Biochemist: This site on L-dopachrome isomerase mixes aromatic rings, charged side chains and loops with exposed backbone. How does a small helical binder cover the greasy parts while satisfying the polar ones?

The target sequence is MPFINSKISTSLTEAQETEIKTRLGQAIQTIPGKSESWLMVGFEPDYKLYFRGSNAEPIAMVEVSVYGSENPSAFSKLTGQICDIFKDVLGIAPDHVYVKYQAVSNWGWNGDNF

The starting binder is NNVDPDFLRMTDTIVRIKELRRAGKFTPGERARLRRIFDEAARRYLAKFGTKYADDLGVQIKLFRIAMAQ

In silico complex, binder last:
Amino acid sequence: MPFINSKISTSLTEAQETEIKTRLGQAIQTIPGKSESWLMVGFEPDYKLYFRGSNAEPIAMVEVSVYGSENPSAFSKLTGQICDIFKDVLGIAPDHVYVKYQAVSNWGWNGDNF
Amino acid sequence: NNVDPDFLRMTDTIVRIKELRRAGKFTPGERARLRRIFDEAARRYLAKFGTKYADDLGVQIKLFRIAMAQ
Repeated sequence: MPFINSKISTSLTEAQETEIKTRLGQAIQTIPGKSESWLMVGFEPDYKLYFRGSNAEPIAMVEVSVYGSENPSAFSKLTGQICDIFKDVLGIAPDHVYVKYQAVSNWGWNGDNF
Repeated sequence: NNVDPDFLRMTDTIVRIKELRRAGKFTPGERARLRRIFDEAARRYLAKFGTKYADDLGVQIKLFRIAMAQ
């Protein structure tokens, strides 16, 4: 049960959105035991972001929630993949991308928590 | 969407159990049928992927047990 939400200072075309969604679906497998099968991906484009007091360059804040335990080693690898995706698809420099992680012990689907 | 068909079958079985239970139609016959469907899909999934997606399968099994409990 992973959720990846991306707050992005630029607009997204449908093609860019689809490509990022596809590559995130492949990248989530970096967290052992996870796959695209439970993955939810969200986008918030045209998001007003400032970094170091500036909005002169594109910015992204990526939030990754996972059901289960923290995995700093896997999270570190996934951060590199997310940065590569945003650089390749959107031209956002890695030094303008935050990725943060939250391990969540209580998750709901189809009317039940687990 | 690149979701494995046996994963989806497990998911659909869980949804169907809850629909039947809500309708008061979760009979012993439906319980046995849906258990066989779930177990076969889980077995095929495990044969294909081993432990590669163990957390994903673990959630399916946990949700199935919750749906079966009454």

Structural biologist: It lays its first and third helices against two stretches of the target, roughly Gln29 to Trp38 and Trp109 to Phe114. Every structure and binding outcome here is predicted from modelled interfaces, not measured. Each round alters the best design so far, which we call the baseline.

Biochemist: The first round is K18H+Y53S. Binder Lys18 forms a salt bridge with target Asp112 and hydrogen-bonds to the Asn110 backbone. Binder Tyr53 rests on target Gln29 and Ser35, hydrogen-bonding to the former. Is the prediction better, worse or the same?

Structural biologist: Worse, with no reliable pose. Histidine is shorter and mostly neutral, and serine has no ring, so either substitution could be responsible.

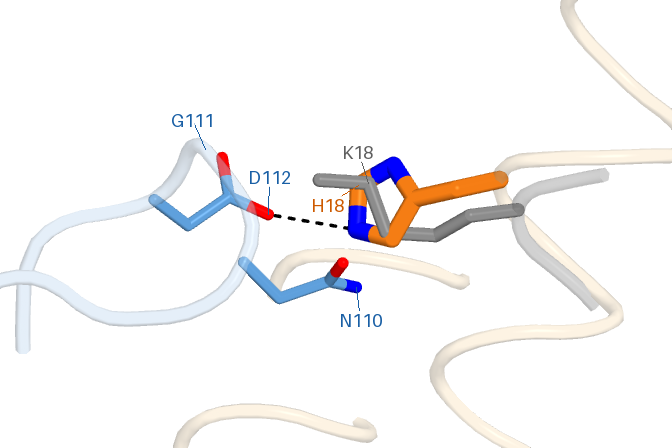
K18H beside target Asn110 and Asp112, with the old side chain gray, the new one orange and target residues blue. The close-ups each come from a single predicted structure, whose polar contacts are dashed; the description keeps to bonds found in a majority of the models.

Biochemist: Next is K18M+K52T+D56S. Besides Lys18, this changes binder Lys52 and Asp56, both bonded backbone to backbone with target Gly33. Asp56 also hydrogen-bonds to target Ser35 and Trp38. Is predicted binding worse?

Structural biologist: Yes, and the placement is uncertain. Methionine cannot form a salt bridge, and serine may not reach aspartate's partners.

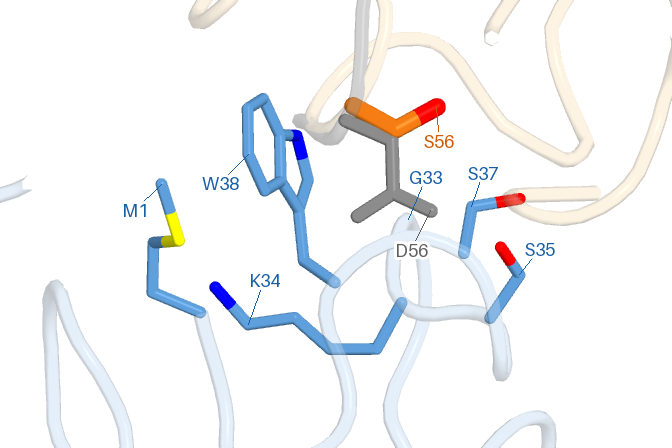
D56S near target Gly33, Ser35 and Trp38, laid onto the earlier pose.

Biochemist: F7P+K18E pairs Lys18 with binder Phe7, which lies against target Ser37 and Trp38. Where does it land?

Structural biologist: Below the baseline in the predictions, without a dependable pose. Proline may disturb the first helix, and glutamate could repel target Asp112.

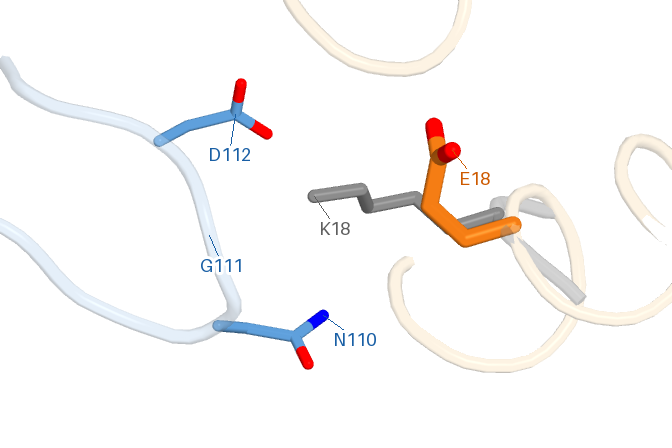
K18E near target Asn110 and Asp112, laid onto the earlier pose.

Biochemist: Evaluate V3E+F7L. Binder Val3 touches target Ser37, as Phe7 does.

Structural biologist: It probably underperforms the baseline, and the model cannot place it securely. Leucine may cover target Trp38 less well than a ring, while glutamate puts a charge where a nonpolar group sat.

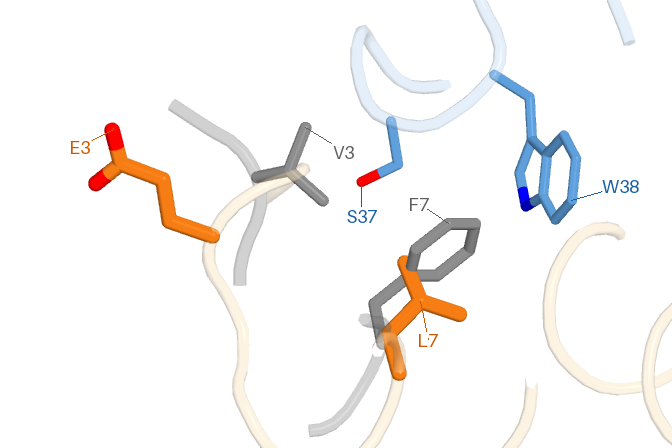
V3E+F7L beside target Ser37 and Trp38.

Biochemist: F7K+Y53M replaces the binder's rings at target Trp38 and Gln29. Does that make a better binder?

Structural biologist: No, a worse one by prediction, with no clear docking. Flexible chains may be poor substitutes for flat, rigid surfaces.

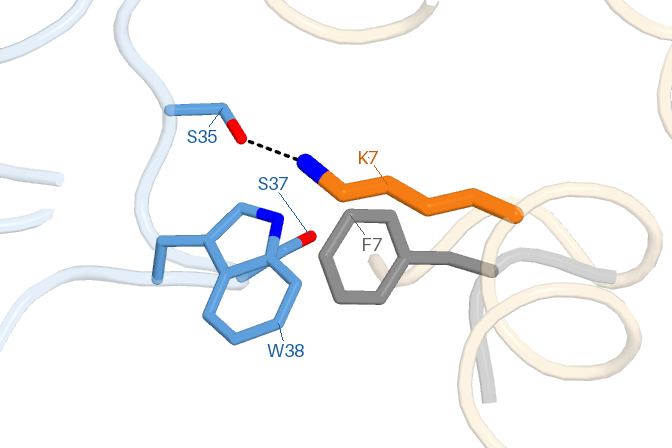
F7K beside target Ser35, Ser37 and Trp38.

Biochemist: Now V3I+V59P. Binder Val3 meets target Ser37, and Val59 sits among target Met1, Trp38, Tyr67 and Phe114. Does the variant retain less affinity?

Structural biologist: No, it is predicted to hold more, and becomes the baseline. Ile3 reaches target Glu36 as well as Ser37, while Pro59 keeps only Met1 and Phe114. Binder Thr11, Asp56 and Lys62 gain contacts with target Trp38, Ser37 and the Phe114 backbone, respectively, though Lys52 and Asp56 lose their bonds to target Gly33. The binder may sit a little differently, but neither substitution can take sole credit.

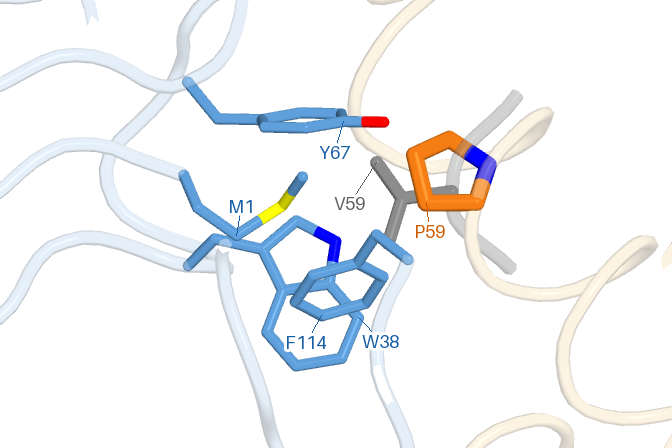
V59P among target Met1, Trp38, Tyr67 and Phe114.

Biochemist: Then D56P+L63A. Binder Asp56 now hydrogen-bonds to target Ser35 and Ser37, and Leu63 nestles against target Trp109 and Phe114. Better, worse or the same?

Structural biologist: Far worse in the predictions, with no trustworthy pose. Proline lacks both the carboxylate and a backbone NH, and alanine probably leaves a gap beside the rings.

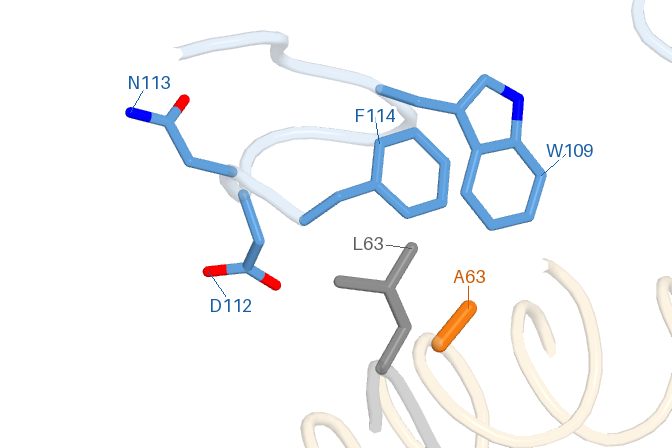
L63A beside target Trp109 and Phe114.

Biochemist: D56E+P59S+Q60W changes binder Asp56 at the target's serines, Pro59 at target Met1 and Phe114, and Gln60 at target Trp38. Is it worse?

Structural biologist: Yes, binding is expected to weaken, and the geometry is unresolved. Glutamate may overshoot the serines, the new serine offers little nonpolar surface, and tryptophan may crowd its neighbours.

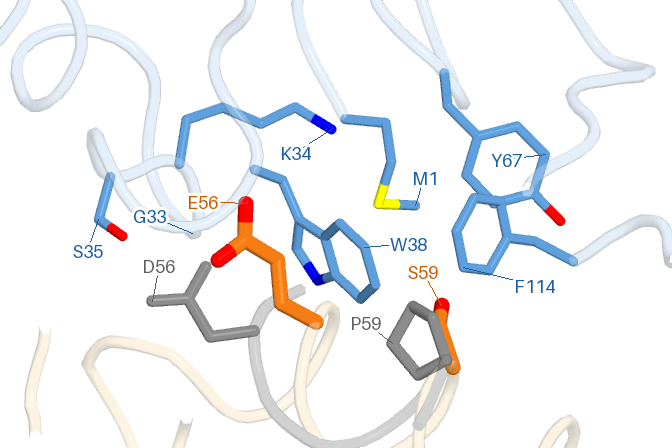
D56E+P59S near target Met1, Ser35 and Phe114, laid onto the earlier pose.

Biochemist: Where does F7L+L63N land? Binder Phe7 covers target Trp38, and Leu63 covers target Trp109 and Phe114.

Structural biologist: Below the baseline, as modelled, with no firm placement. Asparagine is near leucine in size, but its amide probably suits an aromatic patch poorly. F7L could contribute too.

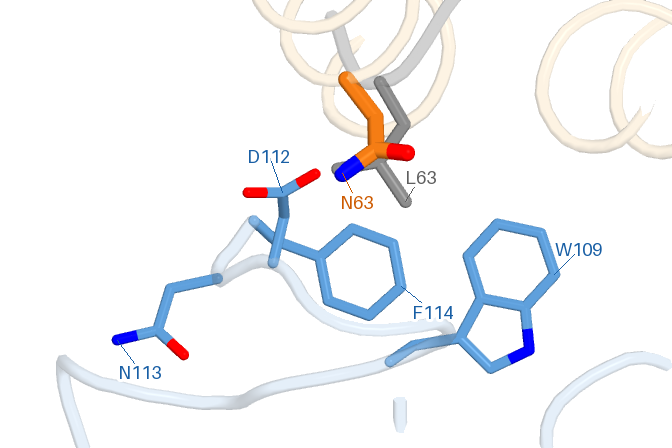
L63N beside target Trp109 and Phe114.

Biochemist: Evaluate F7D+K18R+A54L. It alters binder Phe7 at target Trp38, Lys18 at target Asp112, and Ala54, which only grazes target Gly33.

Structural biologist: It probably underperforms by a wide margin, and no convincing pose emerges. Aspartate against a tryptophan is a plausible cause. Arginine keeps the positive charge, but cannot be judged separately here.

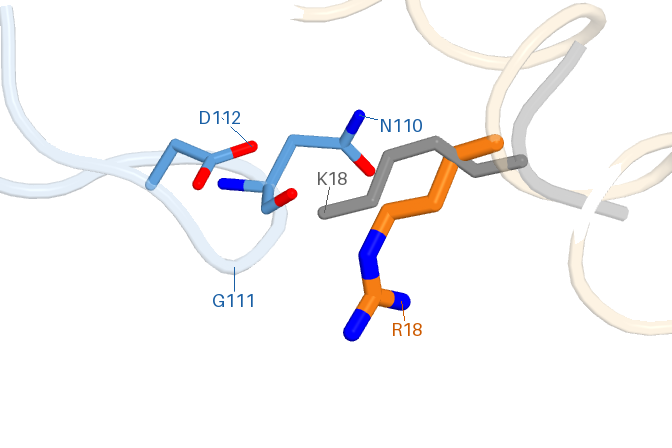
K18R beside target Asn110 and Asp112.

Biochemist: In V15A+K52I+A54L, binder Val15 starts against target Trp109, while Lys52 and Ala54 brush target Gly33. Does binding improve?

Structural biologist: No, it is predicted to worsen. Ala15 leaves Trp109 and just skims target Asn110. Ile52 stays marginal and Leu54 has no stable partner. Binder Tyr53, Asp55 and Asp56 also lose contacts with target Gln29, Gly33 and Ser37, respectively, so both patches may loosen.

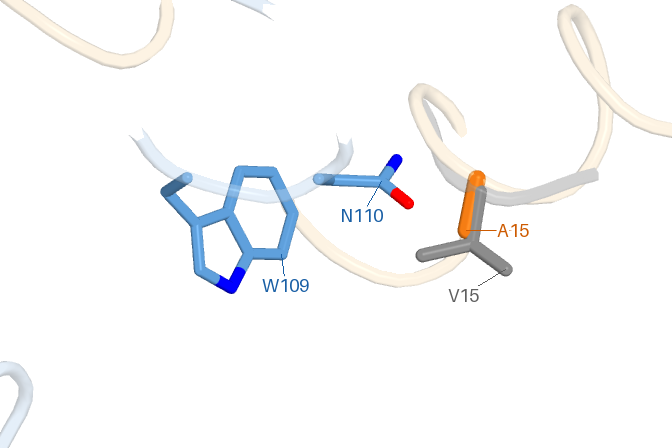
V15A beside target Trp109 and Asn110.

Biochemist: K18E+D56K reverses the binder's charges facing target Asp112 and the two serines. Does it retain less affinity?

Structural biologist: Yes, less by prediction, and its position is uncertain. Glutamate would face a like charge, and lysine cannot accept hydrogen bonds as aspartate does.

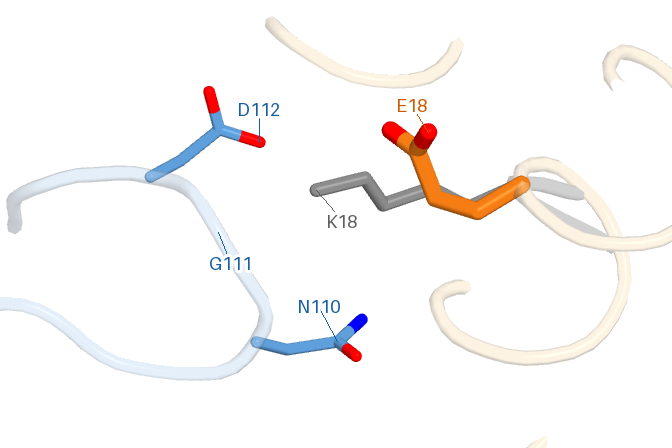
K18E near target Asn110 and Asp112, laid onto the earlier pose.

Biochemist: Consider I3P+P59G+L63M. Binder Ile3 touches target Glu36 and Ser37, Pro59 target Met1 and Phe114, and Leu63 target Trp109 and Phe114. Better, worse or the same?

Structural biologist: About the same in the predictions, so the baseline stays. Pro3 and Gly59 make only faint contact, but Met63 keeps both rings and adds target Asp112 and Asn113. Binder Lys52 and Asp56 regain their bonds to target Gly33, while Thr11 loses target Trp38 and Asp56 loses target Ser37. Gains and losses may cancel.

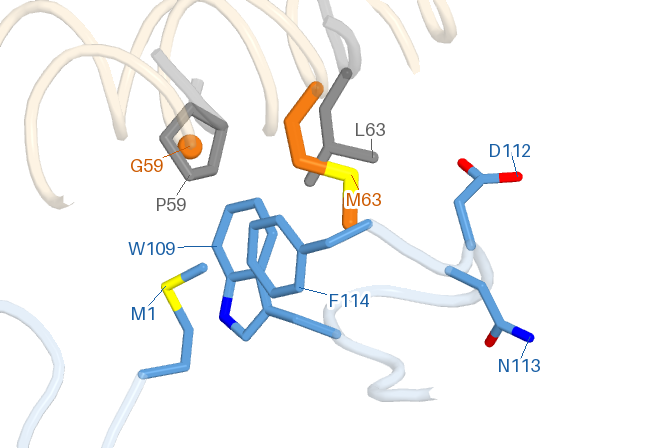
P59G+L63M beside target Met1, Trp109, Asn113 and Phe114.

Biochemist: F7I+D56Q+L63Y changes the binder's contacts with target Trp38, the serines, and the Trp109 and Phe114 pair. Is it worse?

Structural biologist: Yes, far worse by prediction, with no credible docking. Isoleucine removes a ring, glutamine removes a charge, and tyrosine may be too bulky where leucine and methionine fit.

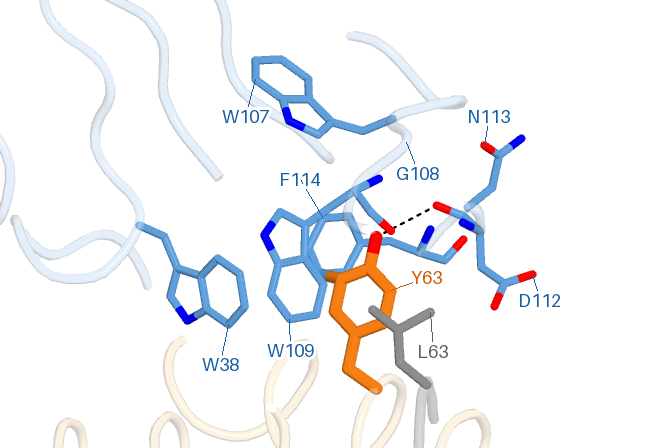
L63Y among target Trp38, Trp109 and Phe114.

Biochemist: Where does K18S+K52Q+L63I land? Binder Lys18 pairs with target Asp112, Lys52 grazes target Gly33, and Leu63 meets the same two rings.

Structural biologist: Below the baseline in the modelling, and without a settled pose. Serine cannot make the salt bridge, and isoleucine's branching near the backbone may fit less well.

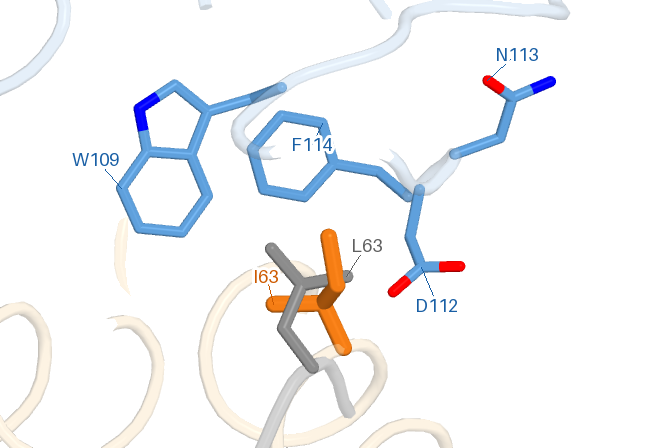
L63I beside target Trp109 and Phe114.

Biochemist: Evaluate K52P+D55Q. Binder Lys52 hardly meets the target, while Asp55 forms a salt bridge with target Lys34 and backbone hydrogen bonds with Gly33 and Trp38.

Structural biologist: It probably underperforms. Pro52 makes no lasting contact, and Gln55 bonds to Gly33 but loses Lys34. Binder Tyr53 no longer packs against target Gln29 or Ser35, and Asp56 loses target Ser37. The missing charge or a proline-distorted helix end could explain it.

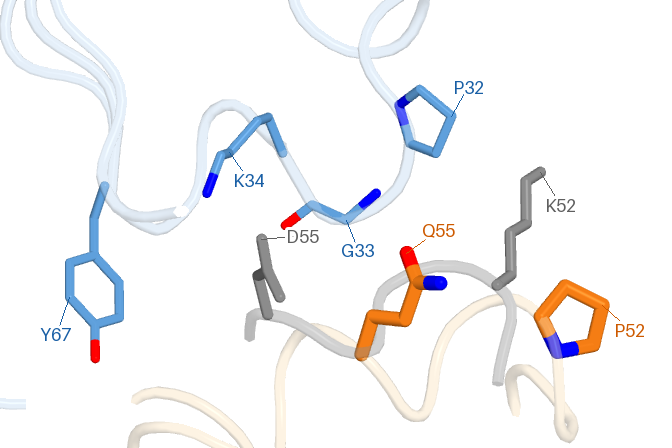
K52P+D55Q beside target Pro32, Gly33 and Lys34.

Biochemist: For Y53F+Q60A, binder Tyr53 lies on target Gln29 and Ser35 with a hydrogen bond to Gln29, and Gln60 leans on target Trp38. Does this make a better binder?

Structural biologist: Yes, it is predicted to, and it becomes the baseline. Phe53 keeps the packing without the hydrogen bond, and Ala60 only brushes Trp38. Given the earlier serine and methionine variants, the ring may matter more than its hydroxyl. The contacts do not explain the gain itself.

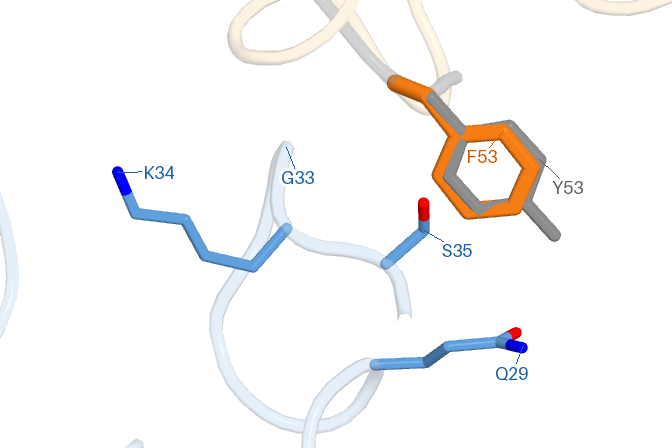
Y53F beside target Gln29 and Ser35.

Biochemist: N1S+L46R+G58P changes binder Asn1, Leu46 and Gly58, none in sustained contact with the target. Does it retain less affinity?

Structural biologist: No, it is expected to hold more, and is the new baseline. The new residues have no steady partners either, and binder Asp55 loses packing against target Lys34 while keeping the salt bridge. Contacts offer no explanation. Proline might stiffen the start of the third helix, or arginine suit the binder's surface, but that is conjecture.

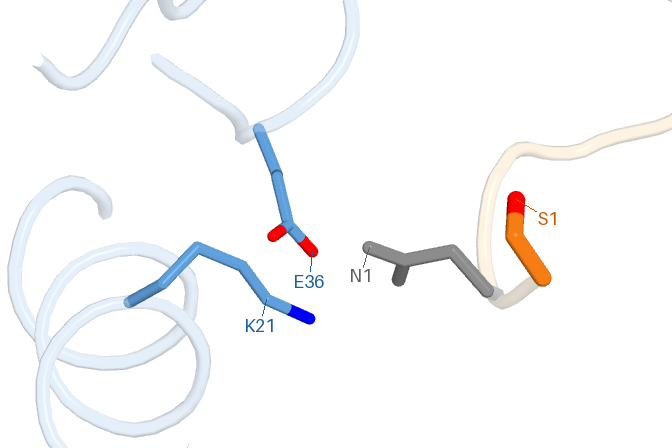
N1S with target Lys21 and Glu36.

Biochemist: Now A54K+D55L. Binder Ala54 skims target Gly33, while Asp55 bonds to its backbone and pairs with target Lys34. Better, worse or the same?

Structural biologist: Far worse, according to the predictions. Lys54 finds no steady partner, and Leu55 merely rests on Gly33. Binder Asp56 regains target Ser37, but Ile3 loses it, and Phe53 leaves target Gln29 and Ser35. As with glutamine at 55, losing the salt bridge may unsettle this region, and the added lysine could repel Lys34.

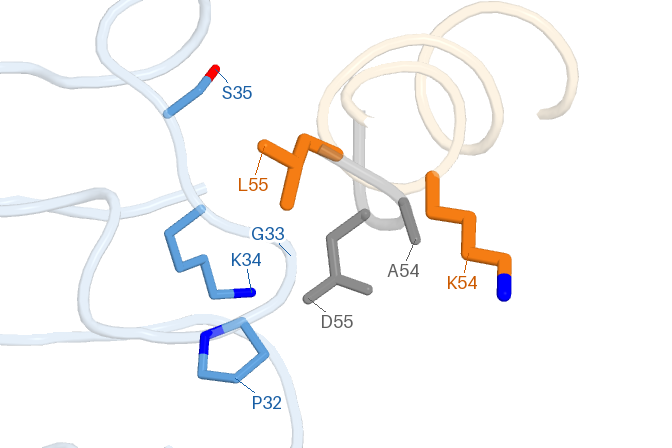
A54K+D55L beside target Gly33, Lys34 and Ser35.

Biochemist: Which design is best overall?

Structural biologist: The one carrying N1S+V3I+L46R+Y53F+G58P+V59P+Q60A. It is predicted to bind far better than the start, with a confidently modelled interface.

Its sequence is SNIDPDFLRMTDTIVRIKELRRAGKFTPGERARLRRIFDEAARRYRAKFGTKFADDLPPAIKLFRIAMAQ

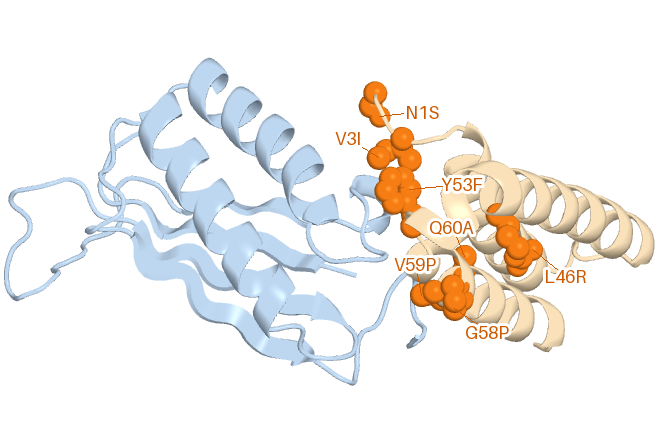
The final complex, with the target pale blue, the binder pale orange and side chains that differ from the start as orange spheres.

Biochemist: So what does this target want from a binder?

Structural biologist: The predictions favor nonpolar cover for its rings, flanked by well-placed charges. Binder Phe7 and Thr11 cover target Trp38, while Thr11, Ile14 and Val15 meet target Trp109. Position 63 suits leucine, or perhaps methionine, against target Trp109 and Phe114, and proline fits at 59 beside target Met1 and Phe114. At the edges, the favored choices are Ile3 at target Glu36 and Ser37, and an aromatic ring at 53 on target Gln29 and Ser35.

For polar contacts, they favor binder Lys18 at target Asp112, Asp55 at target Lys34, Asp56 at target Ser35, and Lys62 at the target's Phe114 backbone. They argue against removing the rings at 7 and 53, replacing Lys18, Asp55 or Asp56, or making 63 tiny, polar, beta-branched or aromatic. Since substitutions always come in groups here, each single preference remains an inference.